# Reading the interface between a minibinder and a bacterial BFN domain

The starting design was a 63-residue minibinder with three helices. It laid its second helix across a bacterial BFN domain-containing protein, at a site built from strands, loops and helices, while its first and third helices added support.

Target sequence: MREAEIKALLLDPVSHAPVVFLKDRHSTQTILIQIGEAEAISIANELQNKEFVRPLSHDLMKKIIETLNGTVEKIVINDIKEEVFYATISLRKQNGEIKELDARPSDSLALAVRMGVPIYVNEDVFAAAAFESPFSDEDEFQDFIEQKMDLDEFKKFIHRR

Starting binder: MTLEEMIEKGLKLMEELYEEYGEKGARISLMFIFQMARPIFDPEEVREVLREVMKRFKEKQKQ

Predicted starting complex, target first:
């Protein structure tokens, strides 16, 4: 498996769905994971350090894990079947036992960013789903994606007004 | 950058990605075009860029 990073959260202007650009740390290979709007907002808010009056569901999940003295060791995007991505969360319990939990990629990614843990993608997932970035170097790609996605702004674009 | 320059840049990107990835590439290119255009142009202009790129791409596929 290869370590990856969330490179961007973009909107697909055709499907109107948020898409995570998940890039291999050591290559230009990238996979696109369609996620829900609520989960995209959750990921984006954490990446921007945005606070809310009350915890989001992923903040509560983190707090429950920590209250039980557990840790997340990693998440893995471990499979793709019929264009649907699958993920696992490797949870270390207080007693040192490792538990593998099936989870949606969106929830797994939201926890990974909150807890600062590695994101991995299996080799066969990259083989089946990756594309090469169209940008010739890392700095050019970085400049394009650092203009952070604003879902409310995109909604104004989609709503003919 | 002008609206026409963005349309031309977007069309070139769509053609390159379509050649390599087919329809998936064309769809990916629309996401990049949107990301490139939205900070420069207002929402109506961004819609025009997307619309015009798709239109010109389809016209080129018939040739």
């Amino acid at each position: 498996m290869r370590e990856a990073e969330i490179k961007a959260l973009l909107l697909d202007p055709v499907s109107h769905a948020p898409v995570v650009f998940l890039k291999d740390r050591h290559s230009t290979q990238t996979i696109l994971i369609q996620i829900g709007e609520a989960e995209a907002i959750s990921i984006a808010n954490e990446l921007q350090n945005k606070e809310f009056v009350r915890p989001l569901s992923h903040d509560l999940m983190k707090k429950i894990i920590e209250t039980l003295n557990g840790t997340v060791e990693k998440i893995v995007i471990n499979d793709i079947k019929e264009e649907v991505f699958y993920a696992t969360i490797s949870l270390r319990k207080q007693n040192g036992e490792i538990k593998e939990l099936d989870a949606r990629p969106s929830d797994s990614l939201a926890l990974a960013v909150r807890m600062g843990v590695p994101i991995y993608v299996n080799e066969d997932v990259f083989a089946a789903a990756a594309f090469e970035s169209p940008f010739s170097d890392e700095d050019e790609f970085q400049d394009f994606i650092e203009q952070k996605m604003d879902l409310d702004e995109f909604k104004k674009f989609i709503h003919r007004r | 950058m002008t609206l026409e320059e963005m349309i031309e840049k977007g069309l070139k990107l769509m053609e390159e990605l379509y050649e390599e990835y087919g329809e998936k590439g064309a769809r990916i290119s629309l996401m990049f075009i949107f990301q490139m255009a939205r900070p420069i142009f207002d929402p109506e202009e961004v819609r025009e860029v997307l619309r015009e790129v798709m239109k010109r791409f389809k016209e080129k596929q018939k040739q």

Nothing was measured in the lab; all structures and effects here are computed predictions.

On helix 2, binder Phe32 sat among target Phe21, Phe131, Pro134, Phe135 and Phe141, with binder Ile28, Leu30, Met31, Phe34 and Met36 extending the nonpolar face. Binder Arg27 and Arg38 formed salt bridges to target Asp12 and Glu153, respectively. From helix 1, Tyr21 reached the target loop around Phe131.

All mutations below are in the binder. Each variant was made from, and compared with, the best design up to that point, called the parent.

## 1. p.Phe32Met

This helix 2 mutation was predicted to diminish binding. The phenylalanine had nestled against four target phenylalanines and Pro134, whereas the variant could not be placed with confidence. Flexible methionine may have filled that cluster less well than a stiffer side chain. The starting design remained the parent.

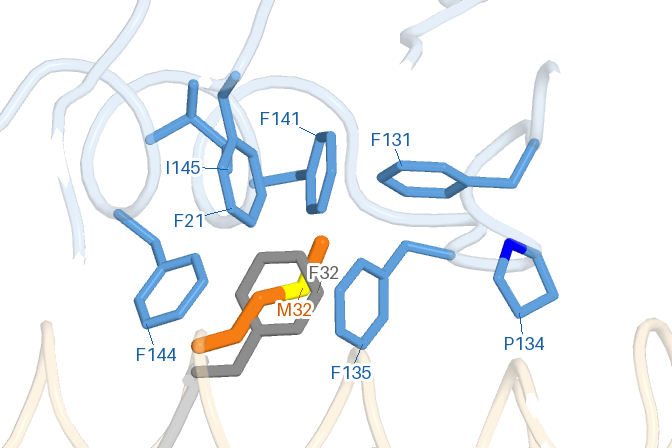
The p.Phe32Met site, with the old side chain gray, the new one orange, and target residues including Phe21, Phe131 and Phe135 blue. These views use one predicted model apiece and draw its polar contacts as dashes; the discussion ignores those that don't recur across predictions.

## 2. p.Lys9Ser and p.Phe34Ile

The calculation disfavored this pair, and it was dropped. Lys9, on helix 1, had no stable target contact, while Phe34, on helix 2, lay against target Leu11 and Phe157. Losing the ring's reach is the likelier cause, although the variant's pose was uncertain and neither mutation was tried alone.

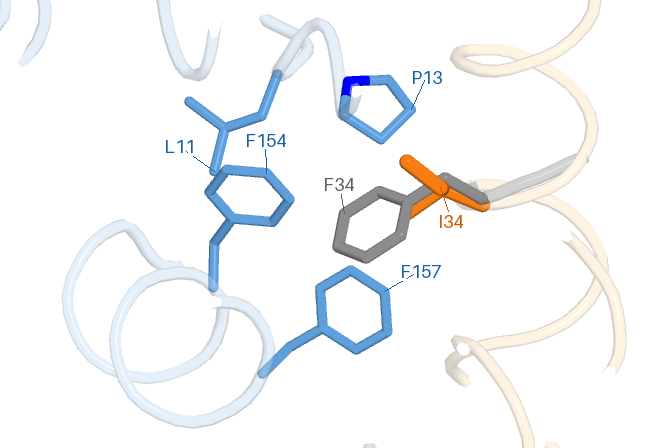
p.Phe34Ile overlaid on the parent's pose, near target Leu11, Pro13 and Phe157.

## 3. p.Arg38Val and p.Arg47Leu

Replacing both arginines was expected to hurt. Arg38, on helix 2, had paired with target Glu153 and hydrogen-bonded to the backbone of Gln147 and Lys148. Arg47, on helix 3, had engaged target Phe157 through packing and a backbone hydrogen bond. Aliphatic side chains cannot supply those polar links, which may explain why no reliable pose emerged. The parent stood.

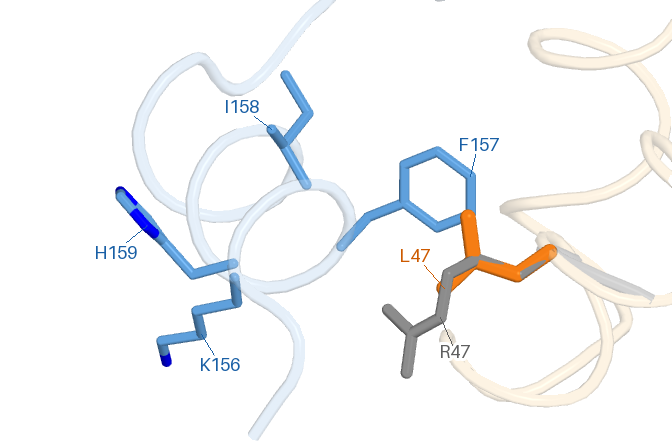
p.Arg47Leu overlaid on the parent's pose, beside target Lys156 through His159.

## 4. p.Glu16Arg and p.Glu20Lys

These two charge reversals on helix 1 were predicted to boost binding, and both were carried forward. Neither glutamate had held a steady contact; afterward, Arg16 still had none and Lys20 only grazed target Glu132. Direct contacts explain little here, but a more positive helix plausibly suited the acidic target.

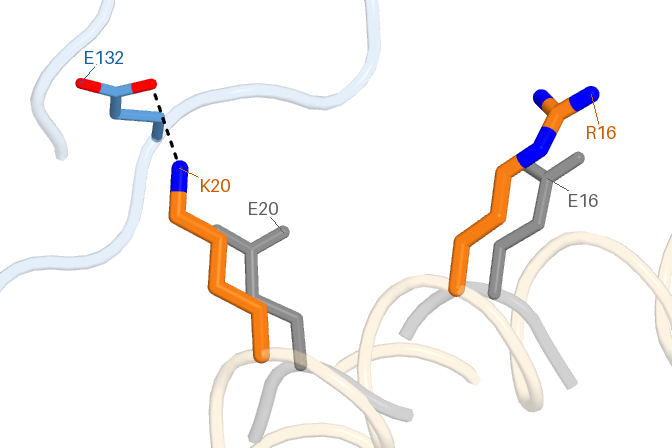
p.Glu16Arg and p.Glu20Lys with target Glu132.

## 5. p.Tyr21Ile and p.Pro39Asn

The predicted effect was strongly negative, so neither mutation was kept. Tyr21, on helix 1, had rested on target Phe131 and hydrogen-bonded to the backbone of Glu132, while Pro39, on helix 2, only skimmed target Gln147. The variant had no dependable pose. Isoleucine lacks both ring and hydroxyl, making it the main suspect.

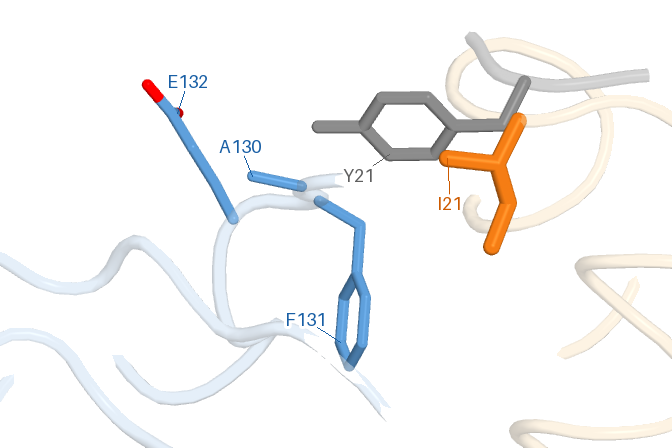
p.Tyr21Ile superimposed on the parent's pose, by target Ala130, Phe131 and Glu132.

## 6. p.Tyr21Arg and p.Met31Arg

This variant was predicted to bind far more weakly and was discarded. Besides removing the tyrosine, it put a charge on helix 2 where Met31 had touched target Asp12, Val19 and Leu32. Burying arginine beside those last two nonpolar residues could be costly, but with two changes and an unresolved pose, the blame cannot be divided.

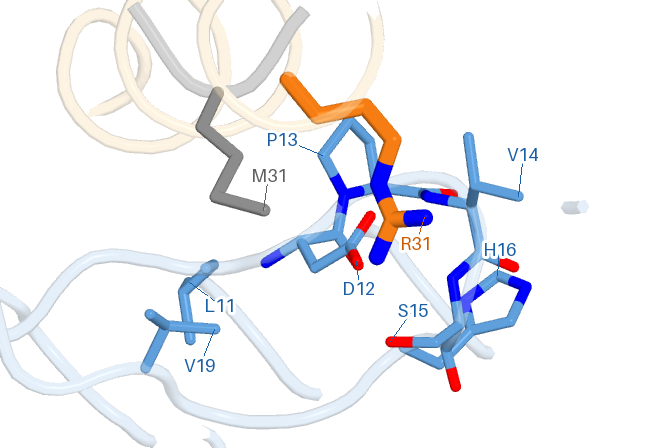
p.Met31Arg superimposed on the parent's pose, near target Asp12, Pro13 and Val19.

## 7. p.Met36Ala and p.Lys55Arg

Predicted binding was essentially unchanged, and the parent stayed. On helix 2, Ala36 kept methionine's contact with target Phe144 and added Phe141. However, binder Phe32 and Gln35 lost touch with target Phe144, as did binder Leu50 with target Phe157, so gains and losses may have balanced. Position 55, on helix 3, made no lasting contact either way.

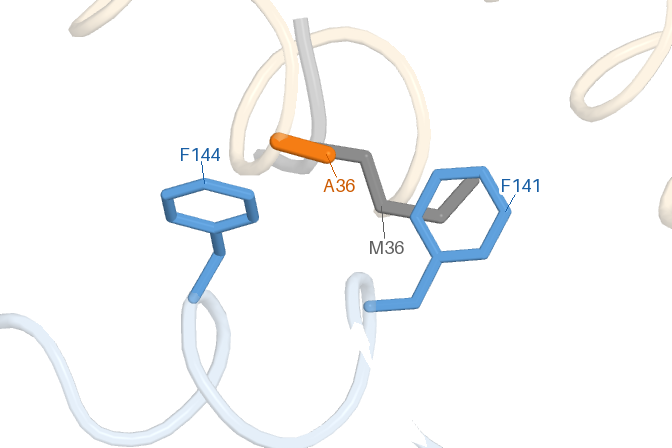
p.Met36Ala with target Phe141 and Phe144.

## 8. p.Met36His and p.Arg38Asp

The calculation heavily disfavored these helix 2 mutations, which were set aside. Histidine brought polarity where methionine had met target Phe144. Aspartate replaced the arginine that bonded to target Gln147, Lys148 and Glu153, possibly turning attraction to that glutamate into repulsion. No trustworthy pose was available to check either idea.

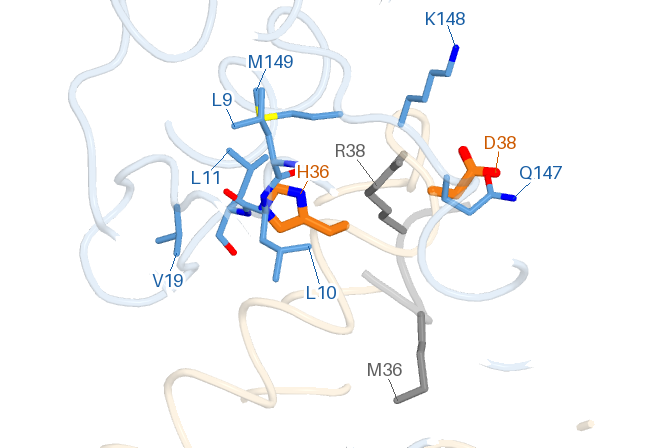
p.Met36His and p.Arg38Asp in the parent's pose, with target Leu10, Leu11, Gln147 and Lys148.

## 9. p.Arg27Trp and p.Phe32Leu

This pair, also on helix 2, was expected to hurt badly and was not retained. Arg27 had formed a salt bridge with target Asp12 and leaned on Val14, while Phe32 had contacted target Leu10, Phe21, Phe131, Pro134 and Phe144. The lost charge, the smaller hydrophobe or both could account for the variant's uncertain placement.

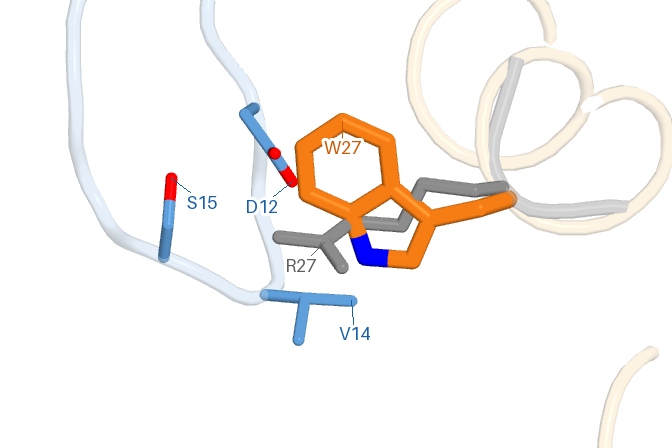
p.Arg27Trp in the parent's pose, beside target Asp12, Val14 and Ser15.

## 10. p.Lys20Tyr

Tyrosine at this helix 1 position was predicted to diminish binding sharply, so lysine stayed. Lys20 had only brushed target Glu132, too slight a contact to explain the result, and the variant gave no convincing pose. Lost electrostatic attraction or the ring's bulk may have contributed.

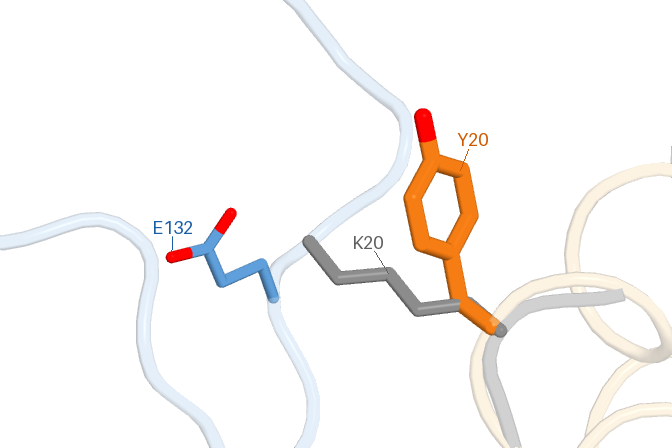
p.Lys20Tyr overlaid on the parent's pose, next to target Glu132.

## 11. p.Leu13Asp

The predicted effect of this helix 1 mutation was negative, and the parent was kept. Leucine had made a nonpolar contact with target Pro134; with aspartate, the binder's position was unclear. A short, charged side chain is probably a poor partner for a proline ring.

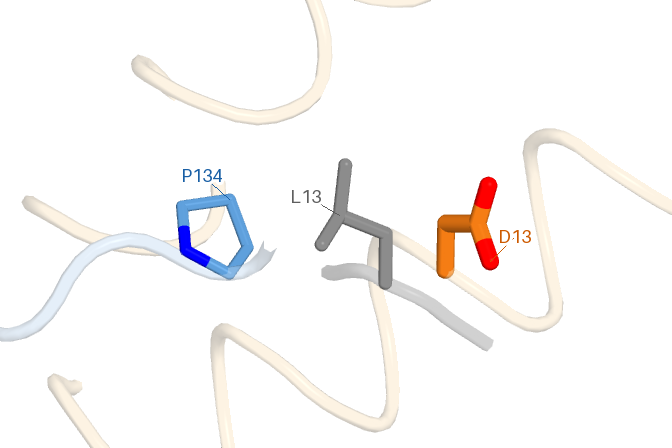
p.Leu13Asp with target Pro134.

## 12. p.Gln35Asn

Shortened by one methylene on helix 2, this variant was predicted to bind far more tightly and became the parent. Both amides contacted target Leu10 and Phe144, but the hydrogen bond moved from the backbone of target Gln147 to that of Leu11, in a strand. The shorter, less flexible side chain may have anchored the helix more precisely. That apparently outweighed two losses: binder Lys24's hydrogen bond to target Ala129, and binder Leu50's contact with target Phe157.

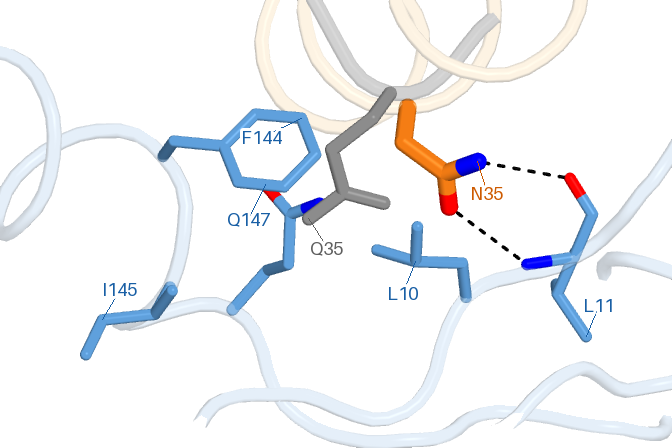
p.Gln35Asn among target Leu10, Leu11, Phe144 and Gln147.

## 13. p.Lys24Arg

This conservative helix 2 swap was disfavored by the calculation, leaving the parent in place. Lysine had lightly touched target Ala128 and Ala129, whereas arginine lay against Ala129 and hydrogen-bonded to its backbone. The contacts do not explain the outcome: an added hydrogen bond need not mean a net gain.

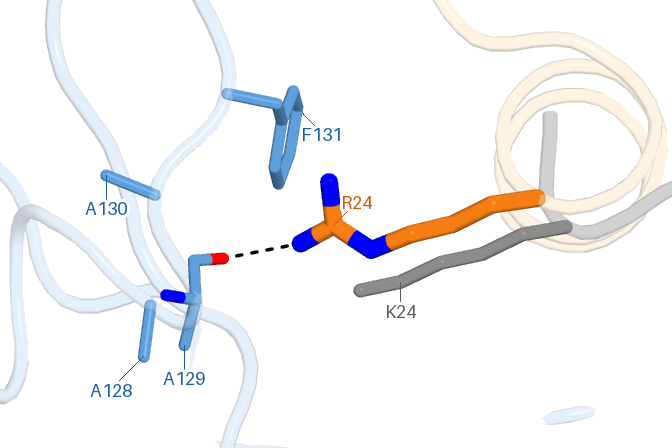
p.Lys24Arg beside target Ala128 through Phe131.

## 14. p.Tyr21Phe

Removing this helix 1 hydroxyl was expected to hurt greatly, and tyrosine was retained. Phenylalanine still contacted target Phe131 and Glu132 but could not hydrogen-bond to the latter's backbone. Binder Leu13 also lost its contact with target Pro134, suggesting that the hydroxyl helped hold helix 1 against this loop.

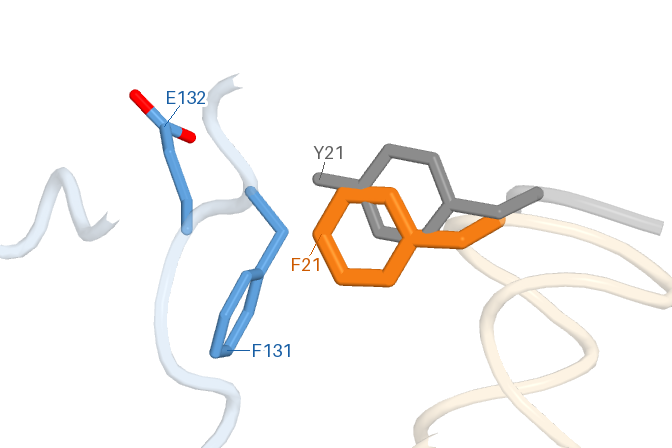
p.Tyr21Phe with target Phe131 and Glu132.

## 15. p.Lys24Arg and p.Met31Ile

Together, these helix 2 mutations were expected to help, and both entered the parent. Arg24 again bonded to the backbone of target Ala129. Ile31 kept methionine's contacts with target Leu10 and Asp12 but gave up Pro13, Val19 and Leu32, and binder Phe32 lost target Leu10. Since p.Lys24Arg alone had been disfavored in the same parent, isoleucine made the difference, at least alongside Arg24. Its rigid, branched shape may have mattered more than the lost contacts.

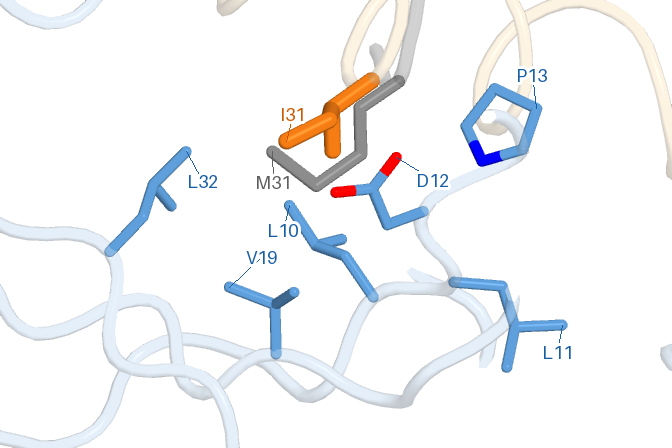
p.Met31Ile near target Leu10, Asp12, Val19 and Leu32.

## 16. p.Glu44Asp and p.Arg51Gln

The predicted effect was neutral, and the pair was not adopted. Neither helix 3 position engaged the target consistently before or after mutation, which fits the lack of change.

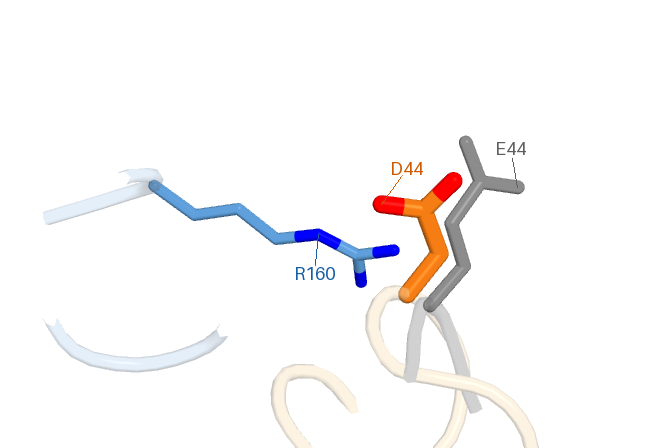
p.Glu44Asp with target Arg160.

## 17. p.Phe32Ile and p.Arg47Glu

This variant was predicted to bind about as tightly as the parent, which stayed. On helix 2, Ile32 retained target Phe131, Pro134 and Phe144 but lost Phe21, Leu32 and Phe135. Binder Arg24 gained a hydrogen bond to the backbone of target Ala130, perhaps compensating. On helix 3, Arg47 no longer had a stable contact in this parent, and glutamate made none.

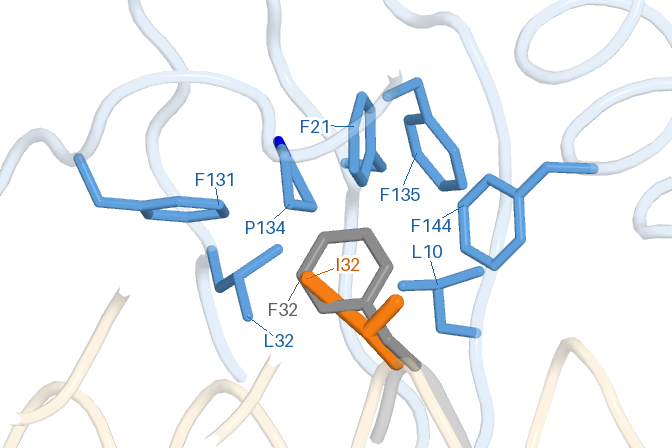
p.Phe32Ile among target Phe21, Phe131, Pro134 and Phe144.

## 18. p.Arg27Asp and p.Glu44Val

Much weaker binding was predicted for this pair, so it was dropped. On helix 2, aspartate replaced the arginine that had paired with target Asp12 and touched Val14, and the pose became unreliable. Because Glu44, on helix 3, had no steady partner, trading that salt bridge for like charges is the more probable cause.

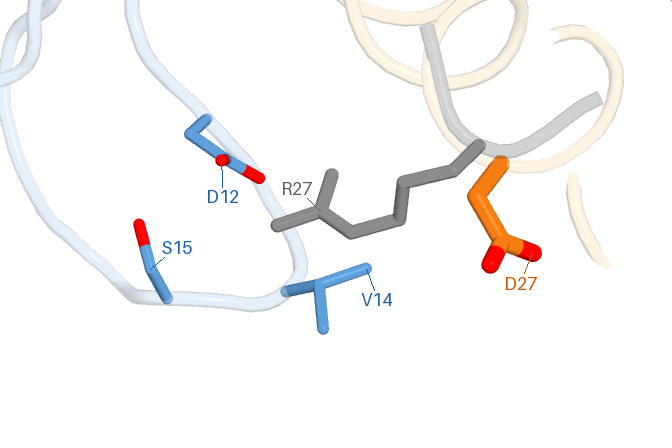
p.Arg27Asp overlaid on the parent's pose, near target Asp12, Val14 and Ser15.

## 19. p.Phe32Trp and p.Arg38Asn

The calculation neither favored nor disfavored these helix 2 mutations, and the parent stood. Tryptophan fitted the hydrophobic cluster, gaining target Leu10 while losing Phe131. Arg38 had by then been resting on target Leu11, whereas Asn38 scarcely reached target Met149. Binder Pro39 settled against target Gln147, and the rearrangements apparently evened out.

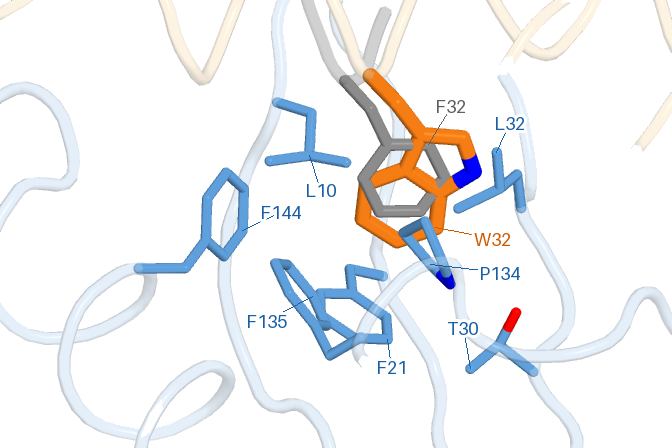
p.Phe32Trp among target Leu10, Phe21, Phe135 and Phe144.

## What the target wants from a binder

The best design overall was variant 15, predicted to bind far more tightly than the start, with a confidently modelled interface. It carried p.Glu16Arg, p.Glu20Lys, p.Lys24Arg, p.Met31Ile and p.Gln35Asn.

Final binder: MTLEEMIEKGLKLMERLYEKYGERGARISLIFIFNMARPIFDPEEVREVLREVMKRFKEKQKQ

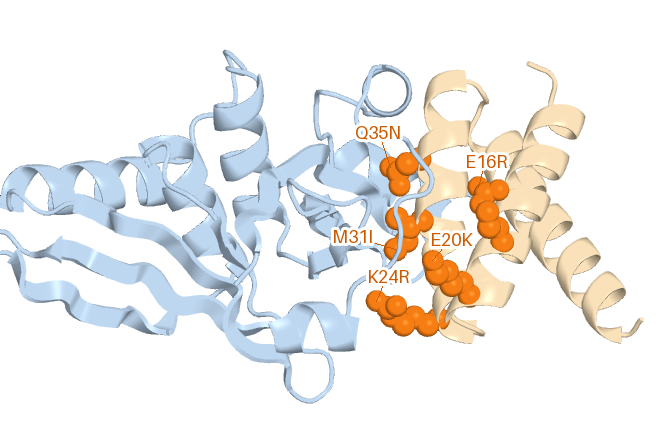
The final complex, with the target pale blue, the binder pale orange, and side chains that differ from the start as orange spheres.

The predictions favor a hydrophobic face held in place by well-positioned polar groups. That face centers on binder Ile28, Ile31, Phe32, Phe34 and Met36, with Leu13 and Leu50 covering target Pro134 and Pro13, respectively. There is some latitude: in paired mutations, position 32 tolerated isoleucine or tryptophan, and position 36 tolerated alanine.

The favored polar anchors are the Tyr21 hydroxyl on the backbone of target Glu132, the short Asn35 amide on the backbone of target Leu11, and probably Arg27 opposite target Asp12. Basic residues at binder positions 16 and 20 were favored as a pair, and Arg24 only together with Ile31.

On the binder, the predictions argue against phenylalanine at 21, aspartate at 13, tyrosine at 20 and methionine at 32. With less certainty, since these came in pairs, they also discourage acids at 27 or 38, arginine at 31, histidine at 36 and loss of the ring at 34.